Researcher: This site mixes hydrophobic side chains with charges and exposed backbone, so a binder must cover greasy patches while compensating polar groups for the water they lose. The target is the sugar fermentation stimulation protein homolog from Histophilus somni.

Target sequence: MQLPNLQSATLLRRYKRFLADVELNNGEILTLHCANTGAMTGCGEKGDTVWFSTSDSKTRKYPHSWELTQLKNGQTVCINTHRSNQLTLEALQNKIITELAEYDEILPEVKYGVENSRIDFLLKGKNLPDCYVEVKSVTFVKNHLGLFPDAVTTRGQKHLRELIAMKKRGHRAVVFFAGLHDGFNRFTVAKSIDPDYAELLQQAVKEGVEVYSYAVKFDFSHQKPTALYLTNLVSYLE

Starting minibinder: MSRRRMPPNQREQLERHLRRARALLREVRAELRRGGPGRRIKRLRIRIYPEQIAANEAMLREMAQ

Predicted complex (target, then binder):
């Protein structure tokens, strides 16, 4: 997907979960809005280069939004988890997700289940079972191992129970872990953070729910990030 | 817990993805030669599928060590 025109700054601090202060090259201090509500473990430290977008809205209190961090180890992370669904939609449309490439109809945000949920994507195809796809963002990485979640996720647990129910009804059900951090080549569940999610995912796999994790790549032009896209399957370590 | 480097399920995941990526690359090259709508997306796919293939081949080689 194409990124908006981004500006660079140096990260000073994150506070109140939705704010960050940054320093521009001219020494000016700006406050960024942070759309990410998670723990954001490993997604930026003081002194890291961050990239932000600017809204033209004259009514927004914080018109600048934190989008990317370039980490000290040379890895890049998109902290704006709202981009994971559009990134996954683009990958589905472009047939990048090889396991789902047979589906031609992609329905976003469809109501399903008994717990008042919306599936991220419902996939339909001629002579194919309906496929329910739940998308999760992977921003937490330790030593090339992608991890989910970065905090306890009771909502994620609910989604797993509903995917198991869809599988039991004879549908295809998928949990799709969209990479937003380019530093991992294997994926697993953060069992120490959310042991209930880990147990539910093991149960879901046993019931026939499919798990896929995909890597992300960032395109740069003149050292400026211009795009990100999903690339290849990363193996799931159960 | 097992500390095996590559369980058969992980190898199969990568091999299946690799086979599908190769098939999709052949399909999109043929589609681009025939012309029609979506040339920009087809050129994008022709750039990405070789990268997928190379990445998954590298992962498989590392597992063979």
């Amino acid at each position: 997907m194409q990124l908006p025109n981004l500006q660079s700054a140096t990260l000073l601090r994150r506070y109140k979960r939705f704010l960050a202060d940054v320093e521009l090259n001219n020494g000016e201090i700006l406050t960024l809005h942070c759309a990410n509500t998670g723990a954001m473990t490993g997604c930026g430290e003081k002194g890291d280069t961050v990239w932000f977008s600017t809204s033209d809205s004259k009514t927004r209190k914080y018109p600048h939004s934190w989008e990317l961090t370039q980490l000290k180890n040379g890895q890049t992370v998109c902290i704006n988890t709202h981009r994971s669904n559009q990134l996954t939609l683009e990958a589905l449309q472009n047939k990048i997700i090889t396991e789902l490439a047979e589906y031609d109809e992609i329905l976003p945000e469809v109501k399903y289940g008994v717990e008042n949920s919306r599936i991220d994507f419902l996939l339909k195809g001629k002579n194919l079972p309906d496929c329910y796809v739940e998308v999760k963002s992977v921003t937490f990485v330790k030593n090339h191992l992608g991890l989910f979640p970065d905090a306890v996720t009771t909502r994620g647990q609910k989604h797993l129970r509903e995917l198991i129910a869809m599988k039991k009804r004879g549908h295809r059900a998928v949990v799709f872990f969209a990479g937003l951090h380019d530093g991992f080549n294997r994926f697993t569940v953060a069992k120490s953070i959310d042991p209930d999610y880990a147990e539910l995912l093991q149960q879901a796999v046993k019931e026939g729910v499919e798990v896929y994790s995909y890597a992300v790549k960032f395109d740069f032009s003149h050292q400026k990030p211009t795009a990100l896209y999903l690339t290849n399957l990363v193996s799931y370590l159960e | 817990m097992s500390r095996r480097r590559m369980p058969p399920n992980q190898r199969e995941q990568l091999e299946r993805h690799l086979r599908r990526a190769r098939a999709l690359l052949r399909e999109v090259r043929a589609e681009l030669r025939r012309g029609g709508p979506g040339r920009r997306i087809k050129r994008l796919r022709i750039r990405i599928y070789p990268e997928q293939i190379a990445a998954n081949e590298a992962m498989l080689r590392e597992m063979a060590q």

Modeller: All structures and effects on binding here are computed, not measured. The binder has a leading loop and two helices, 65 residues in all; every higher number we discuss belongs to the target. Each round is compared with the parent sequence, the best design so far, and only improvements carry forward.

Researcher: What do p.Met1Tyr in the loop and p.Leu24Asp in helix 1 do?

Modeller: The design ranks worse. Position 1 has no stable contact either way. Leu24 rests against target Thr98, whereas aspartate only grazes that area. Trading hydrophobic contact for charge is the likely cost, though the edits are not separated.

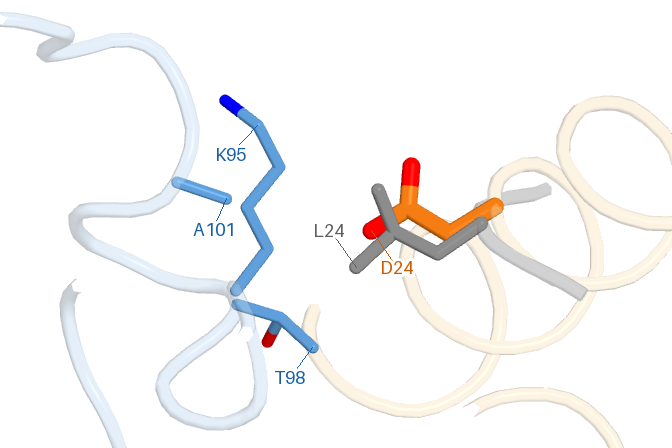
Edit p.Leu24Asp is shown with the old side chain gray, the new one orange, and target Lys95, Thr98 and Ala101 blue. These views use one predicted model apiece and draw its polar contacts as dashes; the description keeps to bonds found in a majority of the models.

Researcher: And p.Arg20Tyr, a turn earlier?

Modeller: It ranks about the same. Arginine lies against target Thr98 and tyrosine hardly reaches it, suggesting that this contact matters little.

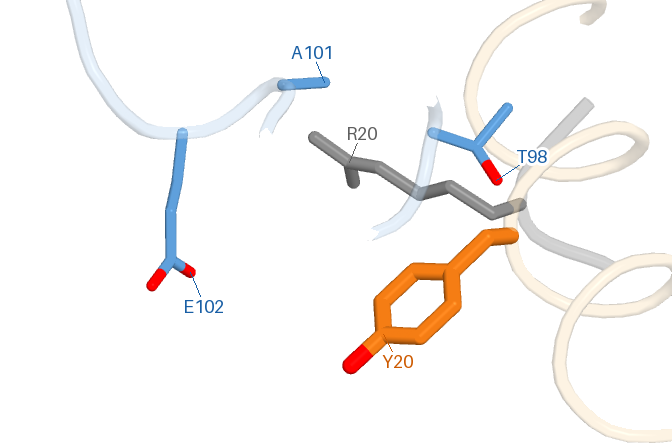
Edit p.Arg20Tyr appears with target Thr98, Ala101 and Glu102.

Researcher: What about p.Arg45Gln in helix 2?

Modeller: This ranks better and becomes the parent sequence. Glutamine stays against target Lys95 but gives up arginine's hydrogen bond to the Asn94 backbone. Binder Ile41, Leu44 and Tyr49 gain contacts, so closer packing nearby may compensate.

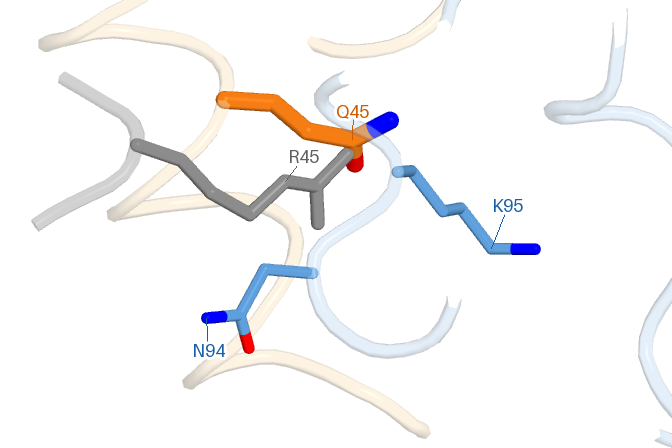
Edit p.Arg45Gln is drawn with target Asn94 and Lys95.

Researcher: And p.Ile41Thr in that helix?

Modeller: It ranks worse. Isoleucine covers target Asn94 and Lys95; the smaller, polar threonine only brushes Asn94, and the binder shifts. Hydrophobic bulk probably helps seat this end.

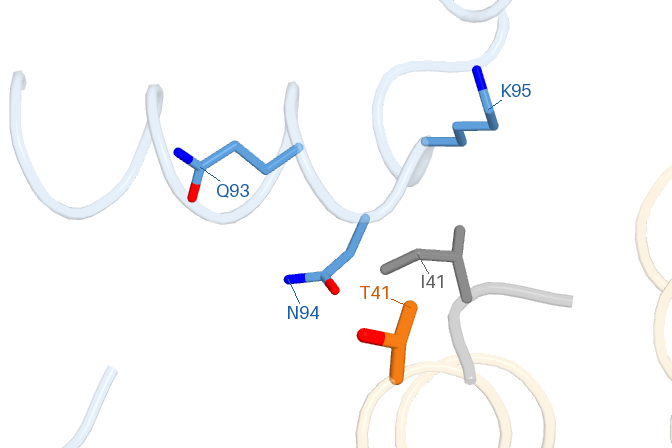
Target Gln93, Asn94 and Lys95 accompany p.Ile41Thr.

Researcher: How does p.Arg3Glu in the loop fare with p.Ala55Ser in helix 2?

Modeller: The pair ranks far worse. Position 3 has no lasting partner before or after, and serine meets target Asn232 as alanine does. Elsewhere, binder Gln13 loses packing and Arg4 nears the like-charged target Lys191, but the edited residues' contacts don't explain the drop.

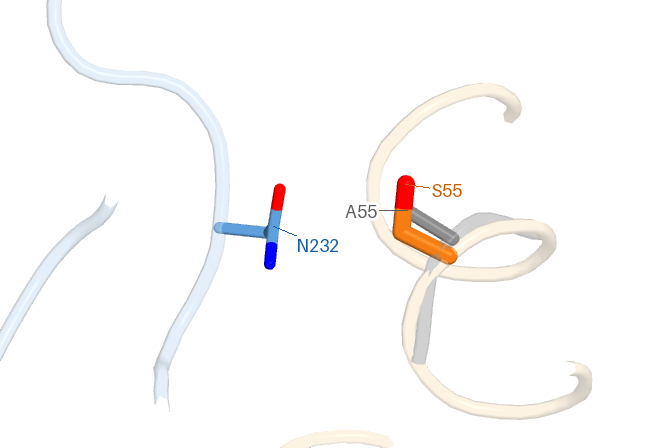
Edit p.Ala55Ser appears beside target Asn232.

Researcher: What of p.His17Arg and p.Leu24Lys in helix 1, with p.Gln52Thr in helix 2?

Modeller: Together they rank far worse, and the binder cannot be placed reliably. In the parent sequence, His17 hydrogen-bonds to target Thr98 and Glu99, Leu24 touches Thr98, and Gln52 bridges the backbones of Ile96 and Thr231. Threonine may be too short for that bridge, but no single edit can be blamed.

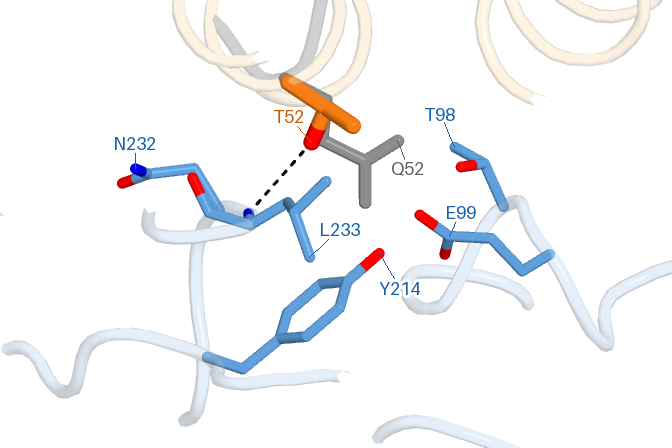
Edit p.Gln52Thr is shown, the old binder overlaid on the new pose, with target Thr98, Glu99, Tyr214, Asn232 and Leu233.

Researcher: And p.Gln10Met in helix 1 with p.Leu44Ala in helix 2?

Modeller: The ranking holds level. Methionine keeps glutamine's contacts with target Ser235 and Leu237 and adds Arg186, while alanine, like leucine, meets Asn94. Packing lost by binder Gln13 and Leu14 may offset any gain.

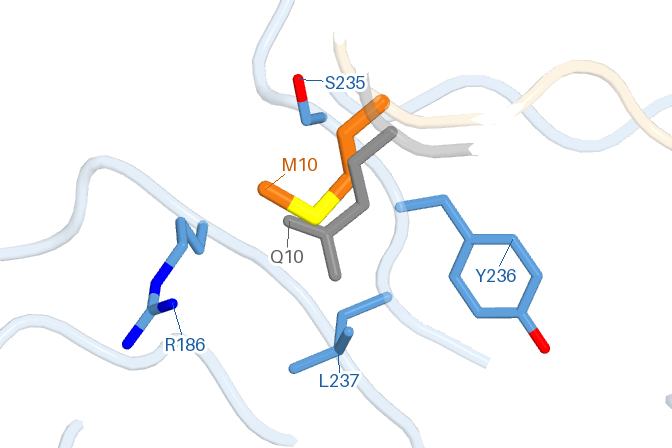
Edit p.Gln10Met appears with target Arg186, Ser235, Tyr236 and Leu237.

Researcher: Suppose p.Gln10Met comes with p.Gln45Arg and p.Asn56Ala, both in helix 2?

Modeller: That round ranks better, and all three carry forward. Met10 sits against target Ser235, the restored Arg45 regains its Asn94 backbone bond, and Ala56 loses asparagine's bond to the Leu233 backbone. The binder shifts, and its Arg47 forms a salt bridge with Asp219. Since Met10 brings no gain in its earlier pairing and Gln45 earlier outranks arginine, Ala56 or the combination may be responsible.

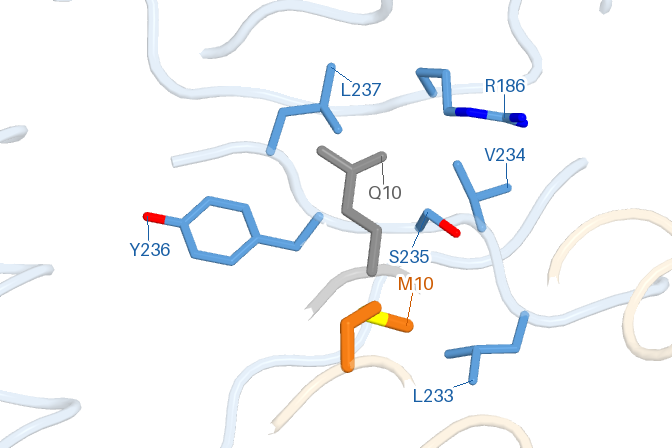
Edit p.Gln10Met is drawn with target Arg186 and Leu233 through Leu237.

Researcher: What follows from p.Arg4Asn in the loop with p.His17Leu?

Modeller: The result ranks worse. Position 4 still touches target Leu237. Leucine keeps contact with Thr98 and Leu233 but cannot make histidine's hydrogen bonds to Thr98, Glu99 and Tyr214, plausibly leaving those groups unsatisfied.

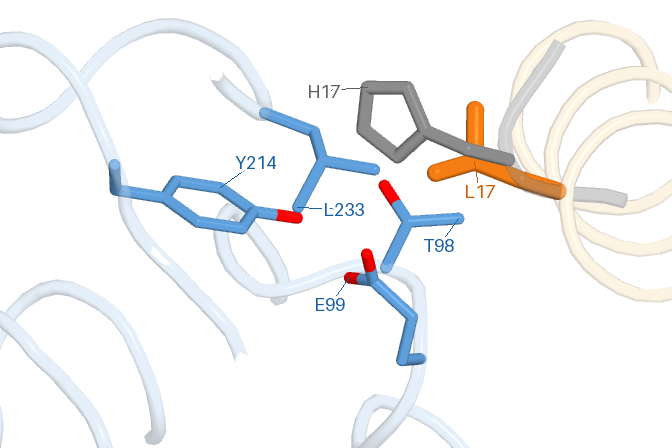
Target Thr98, Glu99, Tyr214 and Leu233 accompany p.His17Leu.

Researcher: And p.His17Asn, with p.Leu44Thr and p.Glu62Asp in helix 2?

Modeller: These rank about even with the parent sequence. Asparagine retains the bonds to target Thr98 and Glu99, suggesting that a compact polar residue suffices. Position 44 stays marginal, and Asp62 loses glutamate's salt bridge to Arg186 without evident net cost.

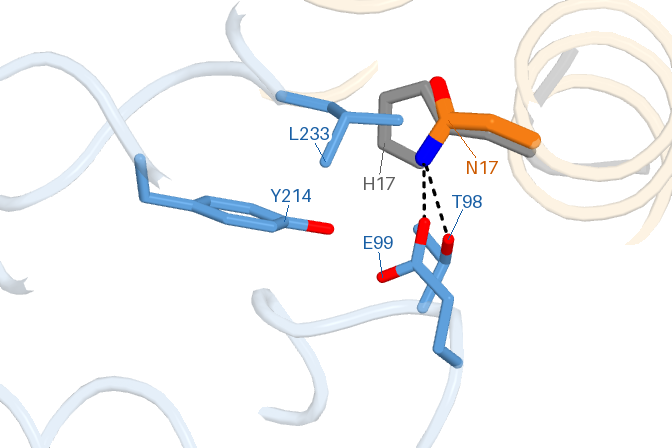
Edit p.His17Asn appears with target Thr98, Glu99, Tyr214 and Leu233.

Researcher: What does p.Arg47Leu do in helix 2?

Modeller: The rank hardly moves. Leucine loses the salt bridge to target Asp219 and only skims Tyr229. That ion pair may barely repay the cost of shedding water.

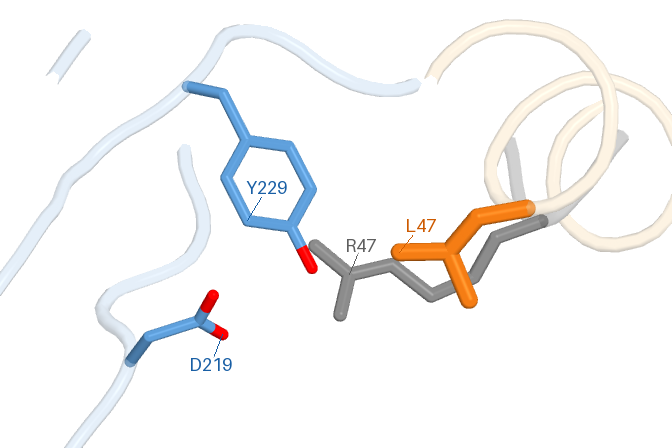
Edit p.Arg47Leu is drawn with target Asp219 and Tyr229.

Researcher: And p.Met59Gln, farther along?

Modeller: It ranks slightly better and is kept. Methionine simply leans on target Ser235; glutamine hydrogen-bonds to its side chain and to the backbones of Leu233 and Ser235. A polar residue may suit this exposed backbone better.

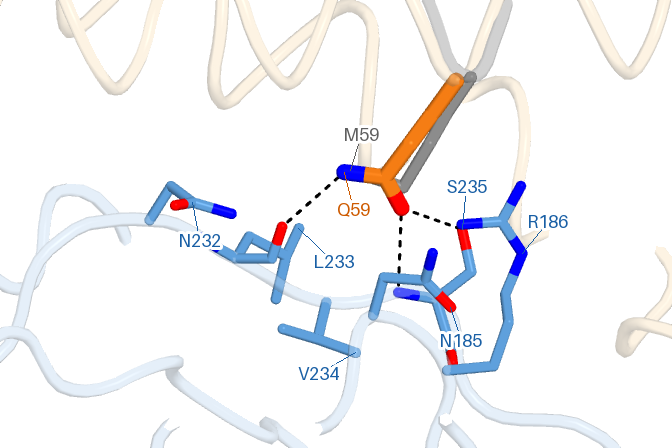
Edit p.Met59Gln appears with target Asn185, Arg186 and Asn232 through Ser235.

Researcher: How about p.Pro7Ala in the loop with p.Leu44Phe?

Modeller: Ranking slightly better, both enter the parent sequence. Alanine, which has the backbone NH that proline lacks, gains a backbone-to-backbone bond with target Tyr236. Phenylalanine settles against Ile96 and Tyr229, whereas leucine only grazes Glu90 and Asn94. Either edit could account for the gain.

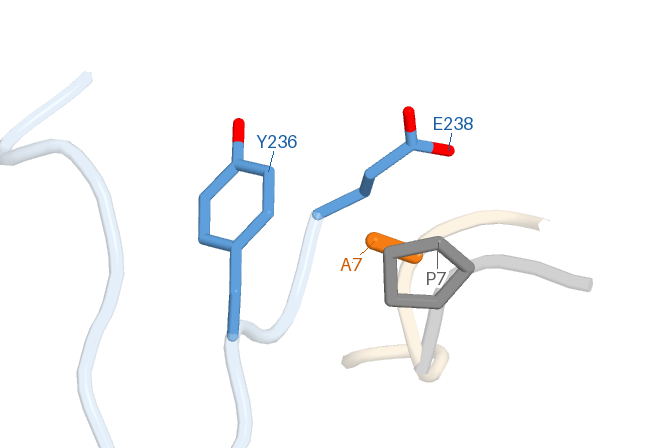
Target Tyr236 and Glu238 accompany p.Pro7Ala.

Researcher: And p.Met6Phe, also in the loop?

Modeller: There is no real change in rank. Both side chains lie against target Ser235 and Leu237, so the ring seems to add nothing.

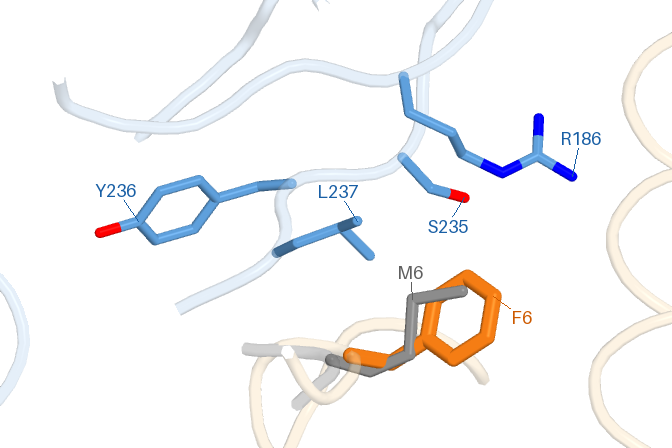
Edit p.Met6Phe appears with target Arg186, Ser235, Tyr236 and Leu237.

Researcher: What about p.Arg20His in helix 1?

Modeller: It ranks much the same. Histidine keeps the contact with target Thr98 and adds a bond to its backbone, again suggesting a tolerant position.

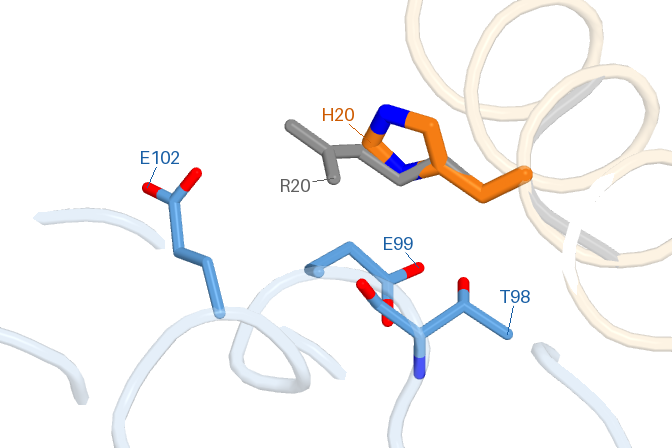
Edit p.Arg20His is drawn with target Thr98, Glu99 and Glu102.

Researcher: And p.Gln59Thr?

Modeller: The two designs rank about equally. Threonine scarcely reaches target Ser235 and loses glutamine's hydrogen bonds, so those bonds alone are unlikely to explain the earlier gain.

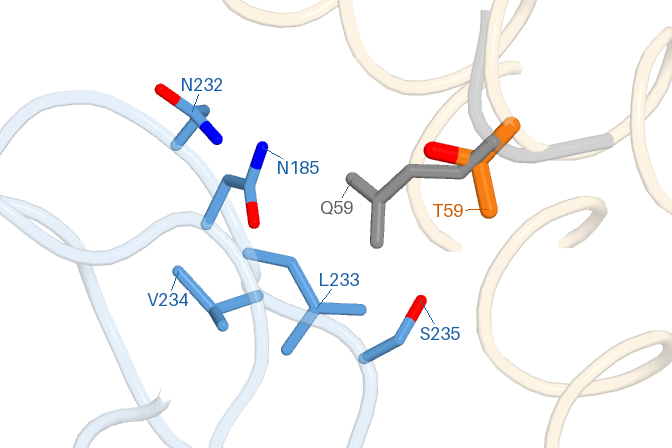
Target Asn185 and Asn232 through Ser235 accompany p.Gln59Thr.

Researcher: What of p.Arg4Tyr in the loop with p.Glu57Arg in helix 2?

Modeller: The ranking stays level. Tyrosine trades a hydrogen bond to target Thr188 for contact with Leu145, perhaps an even exchange. Neither residue at 57 engages the target steadily.

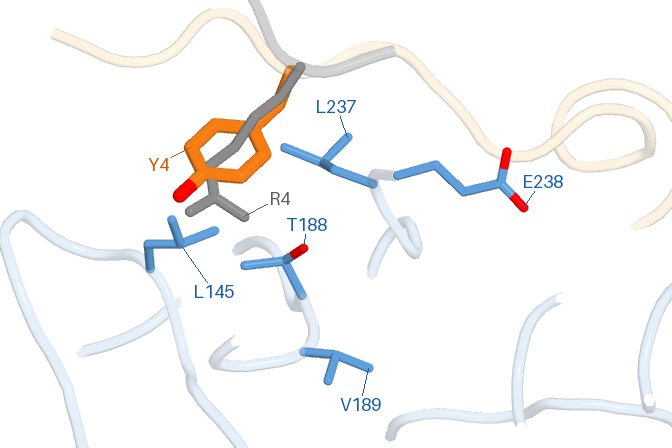
Edit p.Arg4Tyr appears with target Leu145, Thr188, Val189, Leu237 and Glu238.

Researcher: Which design ranks best overall?

Modeller: The one carrying p.Pro7Ala, p.Gln10Met, p.Leu44Phe, p.Asn56Ala and p.Met59Gln. It ranks far better than the start, with a confidently predicted interface.

Final sequence: MSRRRMAPNMREQLERHLRRARALLREVRAELRRGGPGRRIKRFRIRIYPEQIAAAEAQLREMAQ

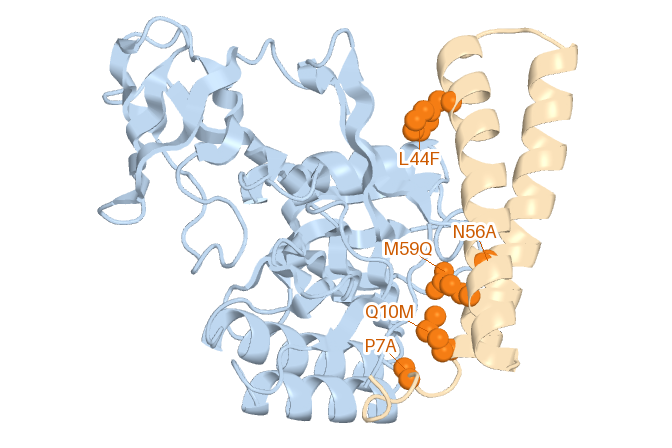
The final complex shows the target pale blue, the binder pale orange, and side chains differing from the start as orange spheres.

Researcher: So what does this target want from a binder?

Modeller: The predictions favor hydrophobic packing around a polar center. Binder Leu24 covers target Thr98 and Ala101, and Ile41 meets Asn94. Phe44 lies on Ile96 and Tyr229, Met10 on Leu233, Ser235 and Tyr236, and Ala7 pairs with the Tyr236 backbone, though none of these three is tested alone. At the center, they favor a compact hydrogen-bonding residue at 17, facing Thr98, and retain Gln52 bridging the target backbone. A polar residue at 59 appears to help slightly.

Binder positions 6, 20 and 47 tolerate the replacements tried. The predictions disfavor threonine at 41 and, with less certain attribution, charge at 24, leucine or arginine at 17, threonine at 52, and Glu3 together with Ser55.